# Nanobody design against a glutamine amidotransferase

The target is a glutamine amidotransferase, or possibly one domain of the enzyme. The site combines strand residues (Val136, Ala162–Val163, Val187–Ala189 and Val196–Thr199) with loop residues (Glu142, Arg164, Leu190 and Ala200–Pro205). Much of it is nonpolar, with charged side chains scattered through it.

Target sequence: MPAAPSALRLAVVEVTRSRPHDSAYHSYIDLLNSRVVREAEAQGYSVSRIAAADVGAEALLESTRDADAIVVMGGEDIAPRFYGGASEYPSQGRHFEVADEAQIALVRRAVETSTPLLGICRGLQIINVALGGTLVQDIGTETIHKNLDVPVDETMAGHDVAVRASSRLAATLGASVVVQSAHHQAVDALGSGLVVVATAADGLPEAVEHVSAPIIGIQWHPEDPGAPVGQLELLLAALHRDEALAA

Starting nanobody: QVQLVESGGGSVQAGGSLRLSCAASGSISSFYAVGWFRQAPGKEREGVAALNLDFGKTYYADSVKGRFTVSLDNAKNTVYLQMNSLKPEDTALYYCAAFREIRALLFRPDYYDYWGQGTQVTVSA

Here is the predicted structure of the unmutated complex.
Amino acid sequence: MPAAPSALRLAVVEVTRSRPHDSAYHSYIDLLNSRVVREAEAQGYSVSRIAAADVGAEALLESTRDADAIVVMGGEDIAPRFYGGASEYPSQGRHFEVADEAQIALVRRAVETSTPLLGICRGLQIINVALGGTLVQDIGTETIHKNLDVPVDETMAGHDVAVRASSRLAATLGASVVVQSAHHQAVDALGSGLVVVATAADGLPEAVEHVSAPIIGIQWHPEDPGAPVGQLELLLAALHRDEALAA
Amino acid sequence: QVQLVESGGGSVQAGGSLRLSCAASGSISSFYAVGWFRQAPGKEREGVAALNLDFGKTYYADSVKGRFTVSLDNAKNTVYLQMNSLKPEDTALYYCAAFREIRALLFRPDYYDYWGQGTQVTVSA
């Protein structure tokens, strides 16, 4: 019998492991990140969970050099200087510029090396900014994209997205998907090599794919406990699928 | 360079209908989005309806949803705005606009690179 191959390596990259200023948010984010780790392990990945702000760009790039796939998790707003945005904006969140710089560098390398990468929420925005795109800094308070004035574990709002039928995302999830969302920012001008593959009912872009690299970003949270059963599982399984056979 | 020309404006009583046309001098299918905007005297220009040509989907401001419909006639290189159940507050100068580069917010006027000259719609009580 042939020897079993070594487990594929997946890097789950988050912003930080320490939020003493907001322990409720940190606990909820940790729940979300842990669900991705658990599901990836259940699929047979050898998982490394890395906090970009805690280690910085050099260490992040080094520790992920041999990753077979990457997931960039949600979290805080990207600092405006990385996309040329206004330094102050409505509902401005906290910035972790070390994480911003490190995750941008990681995405740029993943594009160059064609390393499979899934960006979730902030992770989609990092993909866009890494490739030269911009963000809408605040989508406003009258929104389908999150619940307002509630505890952090109730911020997720359910809504539909339309997915481009020809996209790899549609092949994974179908052309109409119910999602869980909590975001106040969105991609605006697209980075080089990206196409929009999903939109919300108000027209807001909800997912992007890279035209030649196995990079996909989604604005919603498939890892949220309220997400449709199997959604996270399908996205993680598709992350290492042999795309050459599908072409 | 592409030019957009609106037509179909006019005066109508409340409850009436009008159809605006936006004819493009070049291929309208080359745009990412076509939007209809309006500006009433003393007010800022506001988005009314948009067609995302890439997804083939239409979007409407809440104030007109259910009453206004955007459509495309690719053969005539023309986008239409069908306005039904018109109200006096719909009185405004209506503009057709378009842009090519993907941008998120379809109702932001500063995203639009190509504009028509506008056509007046007046709805009397």

Residues are numbered sequentially along each chain, not by an antibody scheme. All structures and outcomes here are computed, and none is measured.

The starting nanobody meets the target through CDR2 (Asp54, Phe55 and Tyr59) and CDR3 (Ile102 to Leu105, and Tyr111). Each mutant is built on and compared with the reference, the best design up to that point.

## CDR3 at Asp188

In the computational screen, Y111R is predicted to weaken binding. The binder's Tyr111 hydrogen-bonds to target Asp188, and arginine turns this into a salt bridge. However, the binder's Arg103 loses both its own bridge to Asp188 and its packing on target Ala189. The two arginines probably compete for one carboxylate, and the starting design remains the reference.

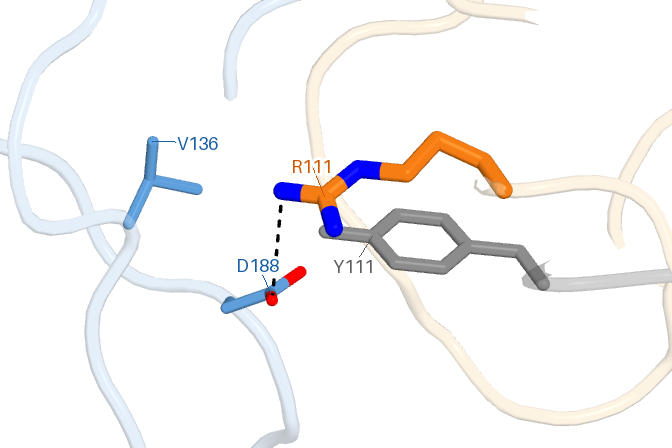
Y111R near target Val136 and Asp188, with the old side chain gray, the new one orange and target residues blue. These views use one predicted model apiece and draw its polar contacts as dashes; some don't hold up in repeat predictions, and the text doesn't count them.

In simulations of the complex, A104V binds far less favorably than the reference. The binder's Ala104 makes a backbone hydrogen bond to target Asp188 and packs against Asp188 and Pro205. With valine, the complex cannot be modelled confidently. A backbone held this close to the target may leave no room for a branched side chain.

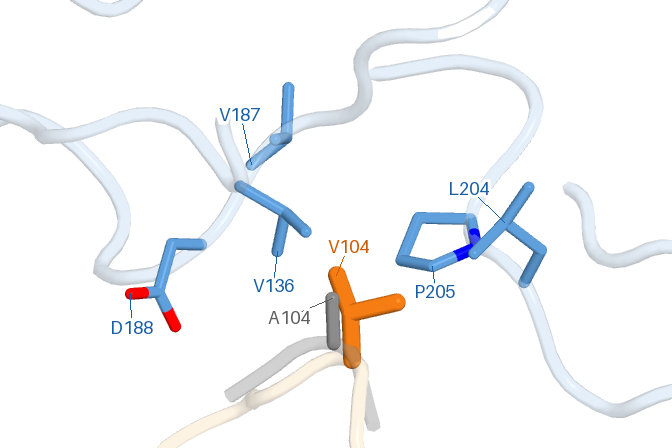
A104V with target Val187, Asp188, Leu204 and Pro205.

## CDR2 on the strands and adjoining loop

F55D, scored against the target, shows a large loss in predicted affinity. The binder's Phe55 lies across target Arg164 and Val196–Thr199, while the mutant has no reliable placement. Aspartate could in principle pair with Arg164, but it likely covers this mostly nonpolar patch poorly and is costly to bury.

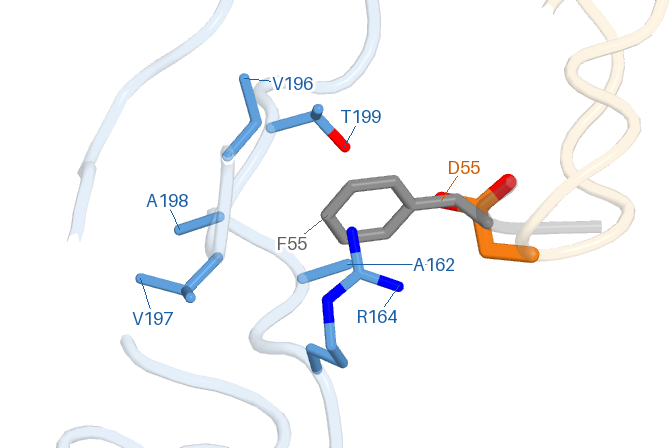
F55D laid onto the reference pose, beside target Arg164 and Val196–Thr199.

Y59P in CDR2 has a roughly neutral influence on predicted binding. The binder's Tyr59 rests on target Ala201, Asp202 and Gly203, whereas proline reaches only Asp202. The binder's Asp62 also comes near the like-charged target Glu142. The tyrosine's extra contacts appear to add little, but with no clear gain the substitution is not kept.

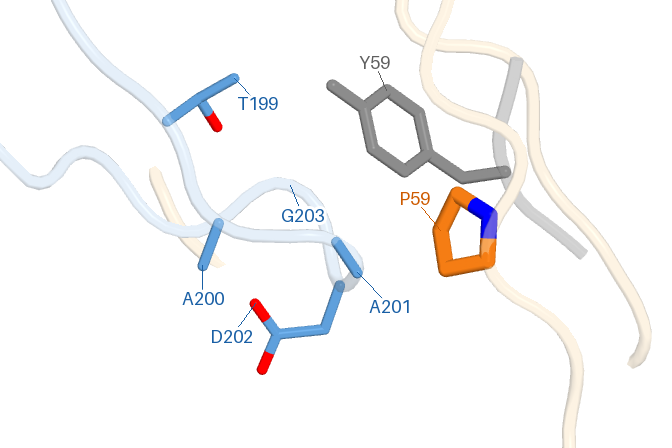
Y59P against the target's Thr199–Gly203 segment.

## CDR3 and CDR1, from Val136 to Val196

The screen predicts that R103F greatly weakens binding. The binder's Arg103 packs on target Asp188 and Ala189 and forms a salt bridge with Asp188. Phenylalanine offers bulk without charge, a likely mismatch beside a carboxylate, and no trustworthy complex emerges.

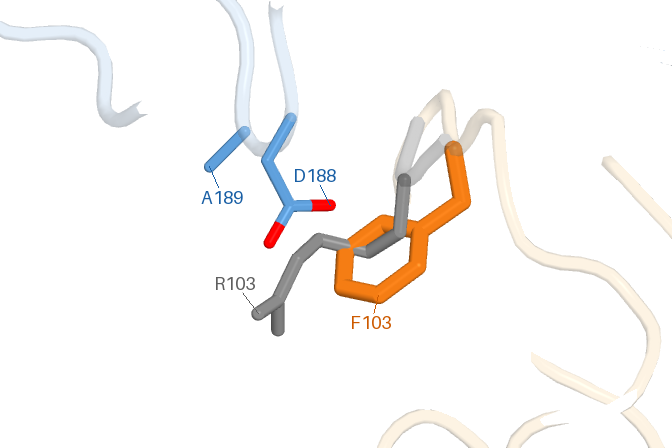
R103F laid onto the reference pose, beside target Asp188 and Ala189.

In simulation, L105I/Y111M binds much less favorably than the reference. The binder's Leu105 packs on target Val136, and its Tyr111 hydrogen-bonds to Asp188. Isoleucine moves the branch point toward the backbone, and methionine lacks the hydroxyl. The mutant's position on the target is uncertain, and neither substitution can be blamed alone.

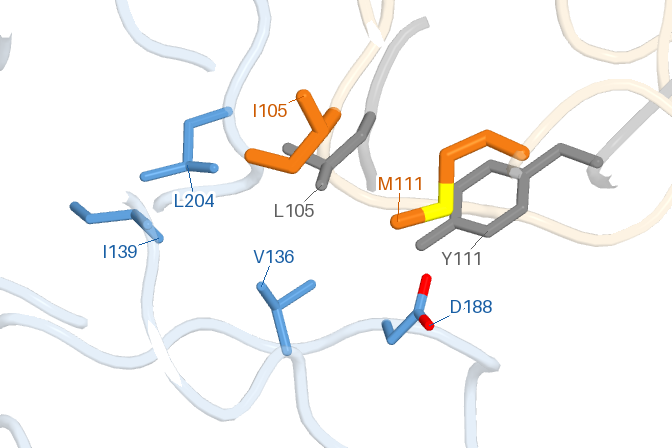
L105I/Y111M with target Val136, Ile139, Asp188 and Leu204.

Scoring R103G against the target gives a steep drop in predicted affinity. Glycine removes the side chain that meets target Asp188 and Ala189, and may also loosen CDR3. Again no dependable binding mode is found. With both a bulky and a minimal neutral residue faring badly, the arginine's charge and reach probably matter.

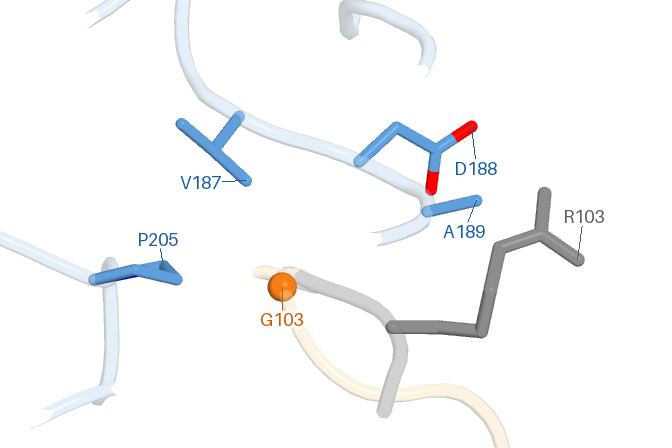
R103G with target Val187, Asp188, Ala189 and Pro205.

Y32R in CDR1 is predicted to strongly disfavor binding. The binder's Tyr32 only grazes target Val196, yet the arginine mutant cannot be placed with confidence. So slight a contact does not explain the result, though the ring may help support the binding loops.

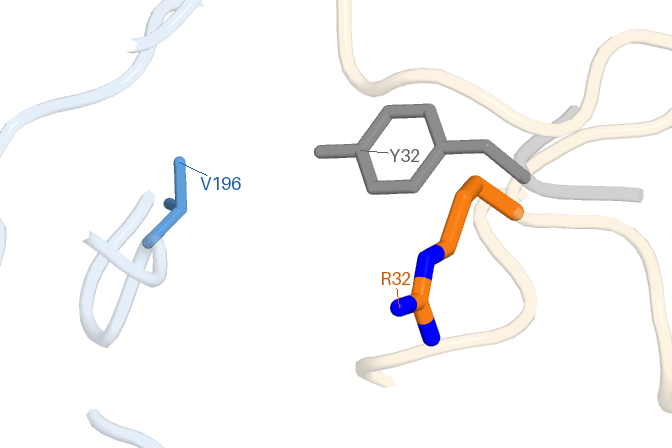
Y32R beside target Val196.

In the screen, Y111D is predicted to strengthen binding. The hydrogen bond from the binder's Tyr111 to target Asp188 gives way to a like-charge approach, ordinarily a penalty. At the same time, the binder's Arg108 gains a salt bridge with Asp188. Aspartate may help position the neighboring arginines, whereas Arg111 seems to compete with them. This mutant becomes the reference.

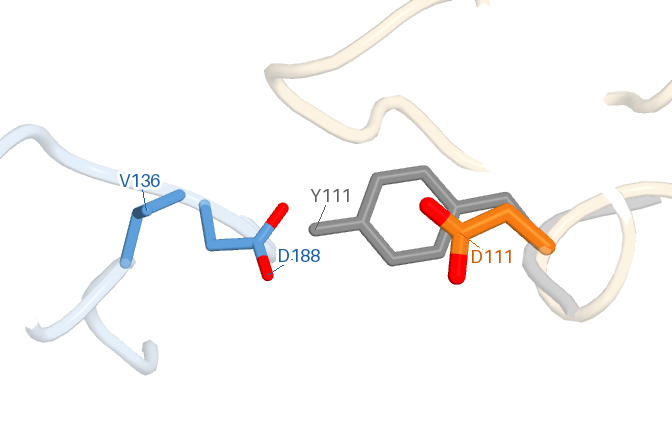
Y111D near target Val136 and Asp188.

The simulated L105Y mutant binds far less favorably than the new reference. Tyrosine keeps leucine's contact with target Val136 and adds Leu204, but the binder's Ala104 no longer packs on Pro205. The larger ring plausibly shifts CDR3 out of its close fit, so an added contact need not be an improvement.

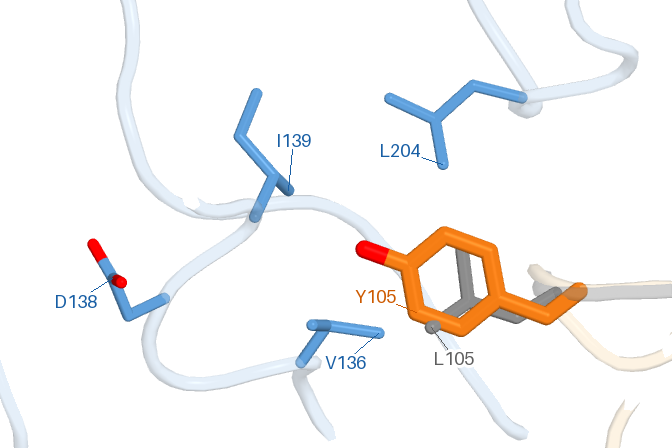
L105Y with target Val136, Asp138, Ile139 and Leu204.

R103K, scored against the target, shows a loss in predicted affinity. Both side chains pack on target Ala189, so the contacts do not account for the difference. The loss is milder than with phenylalanine or glycine, although those lack Y111D. This suggests that positive charge helps, and that arginine's longer reach and flat guanidinium group add something more.

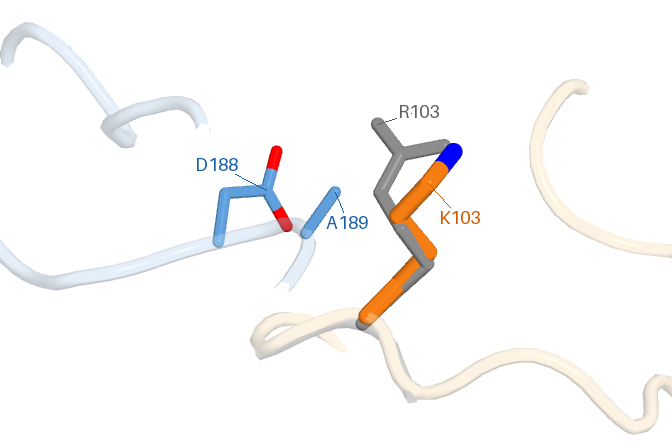
R103K beside target Asp188 and Ala189.

## The Val196 patch and the Ala201–Gly203 loop

K57I/I102P, spanning CDR2 and CDR3, is predicted to favor binding. The binder's Lys57 only brushes target Ala162, while isoleucine packs on Thr199 and Ala201. Pro102 keeps the contacts of Ile102 with target Leu190 and Val196, and the binder's Tyr59 lets go of Ala201 and Gly203. Better nonpolar packing, a stiffer CDR3 or both could explain the gain, since neither substitution is tested alone. Both enter the reference.

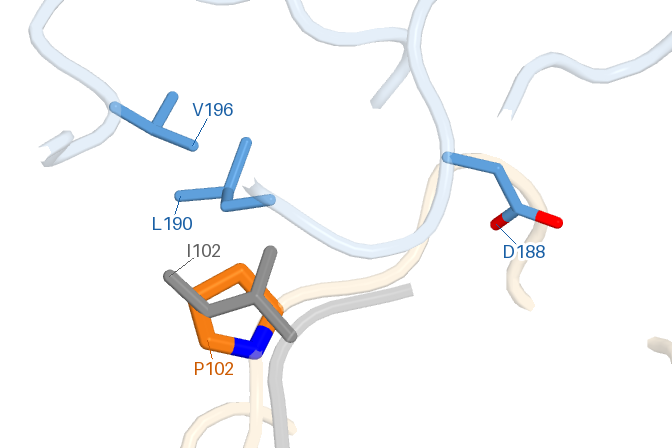
The I102P substitution with target Asp188, Leu190 and Val196.

The screen predicts much weaker binding for F55L/L105M. The substitutions alter the binder's Phe55, which covers target Arg164 and Val196–Thr199, and its Leu105, which sits on Val136. Both positions stay hydrophobic, yet the modelled complex is unreliable. Shape therefore seems to matter at one or both.

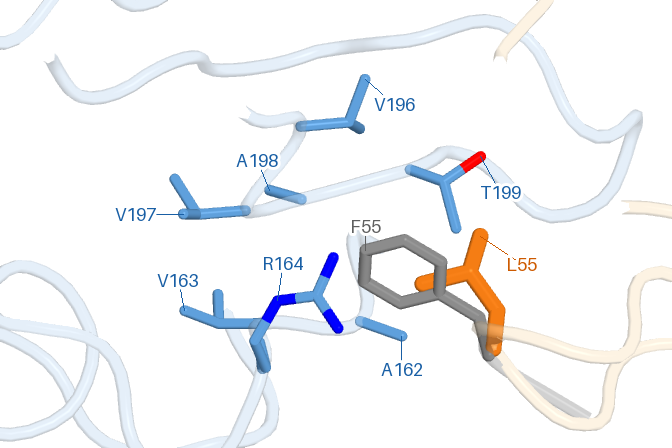
The F55L substitution laid onto the reference pose, with target Ala162–Arg164 and Val196–Thr199.

In simulations, D54T binds about as favorably as the reference. The binder's Asp54 forms a salt bridge with target Arg164, while threonine makes no lasting contact. The binder's Phe55 picks up packing on target Ala162. Either this compensates or the bridge contributes little, and Asp54 is retained.

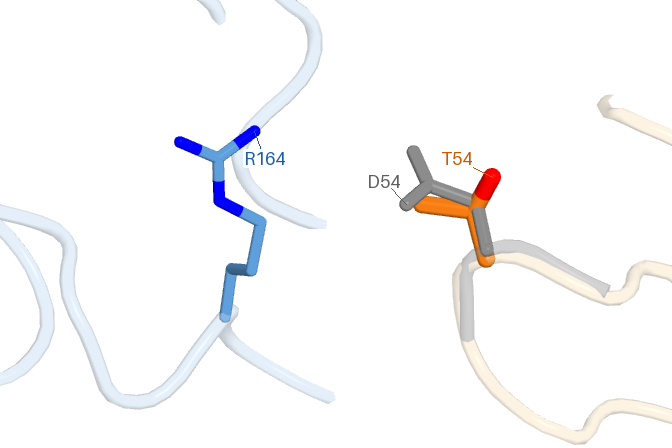
D54T beside target Arg164.

Scored against the target, L106Y gives a gain in predicted affinity. The binder's Leu106 makes only glancing contact with target Asp202 and Gly203. Tyrosine packs on Gly203 and hydrogen-bonds to its backbone, while the binder's Ile57 trades Thr199 for Gly203. Glycine leaves the main chain accessible, which likely suits a flat ring tipped with a hydroxyl. The substitution is kept.

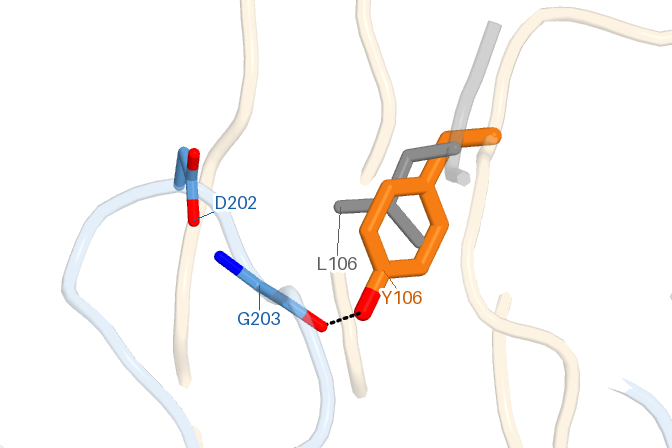
L106Y against target Asp202 and Gly203.

## The resulting interface

The best design overall is K57I/I102P/L106Y/Y111D. It is predicted to bind far better than the starting nanobody, and its interface is modelled with confidence.

Final nanobody: QVQLVESGGGSVQAGGSLRLSCAASGSISSFYAVGWFRQAPGKEREGVAALNLDFGITYYADSVKGRFTVSLDNAKNTVYLQMNSLKPEDTALYYCAAFREPRALYFRPDDYDYWGQGTQVTVSA

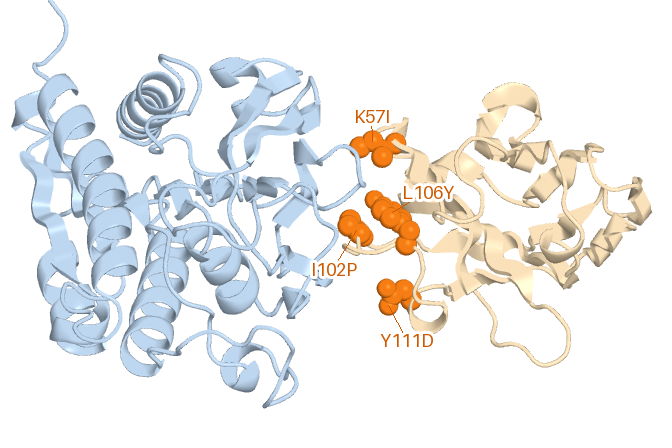
The whole final complex, with the target pale blue, the binder pale orange and the side chains that differ from the start as orange spheres.

## What this target asks of a binder

The predictions favor an interface built around two target features, Asp188 and the Val196–Thr199 strand. At Asp188, they favor arginines at binder positions 103 and 108, supported by aspartate at 111, with a small alanine at 104 that lets the backbone hydrogen-bond. On the strand, they favor the broad nonpolar ring of Phe55.

Around these, the preferred binder residues are leucine at 105 against target Val136 and tyrosine at 106 against Gly203. Ile57 by the target's Ala201 and Pro102 on its Leu190 and Val196 are supported as a pair. Binder positions 54 and 59 look more tolerant, each on the evidence of one substitution.

The predictions argue against replacing the binder's Arg103, even with lysine, and against extra bulk at 104 or 105. They also disfavor aspartate at 55 and arginine at 32 or 111.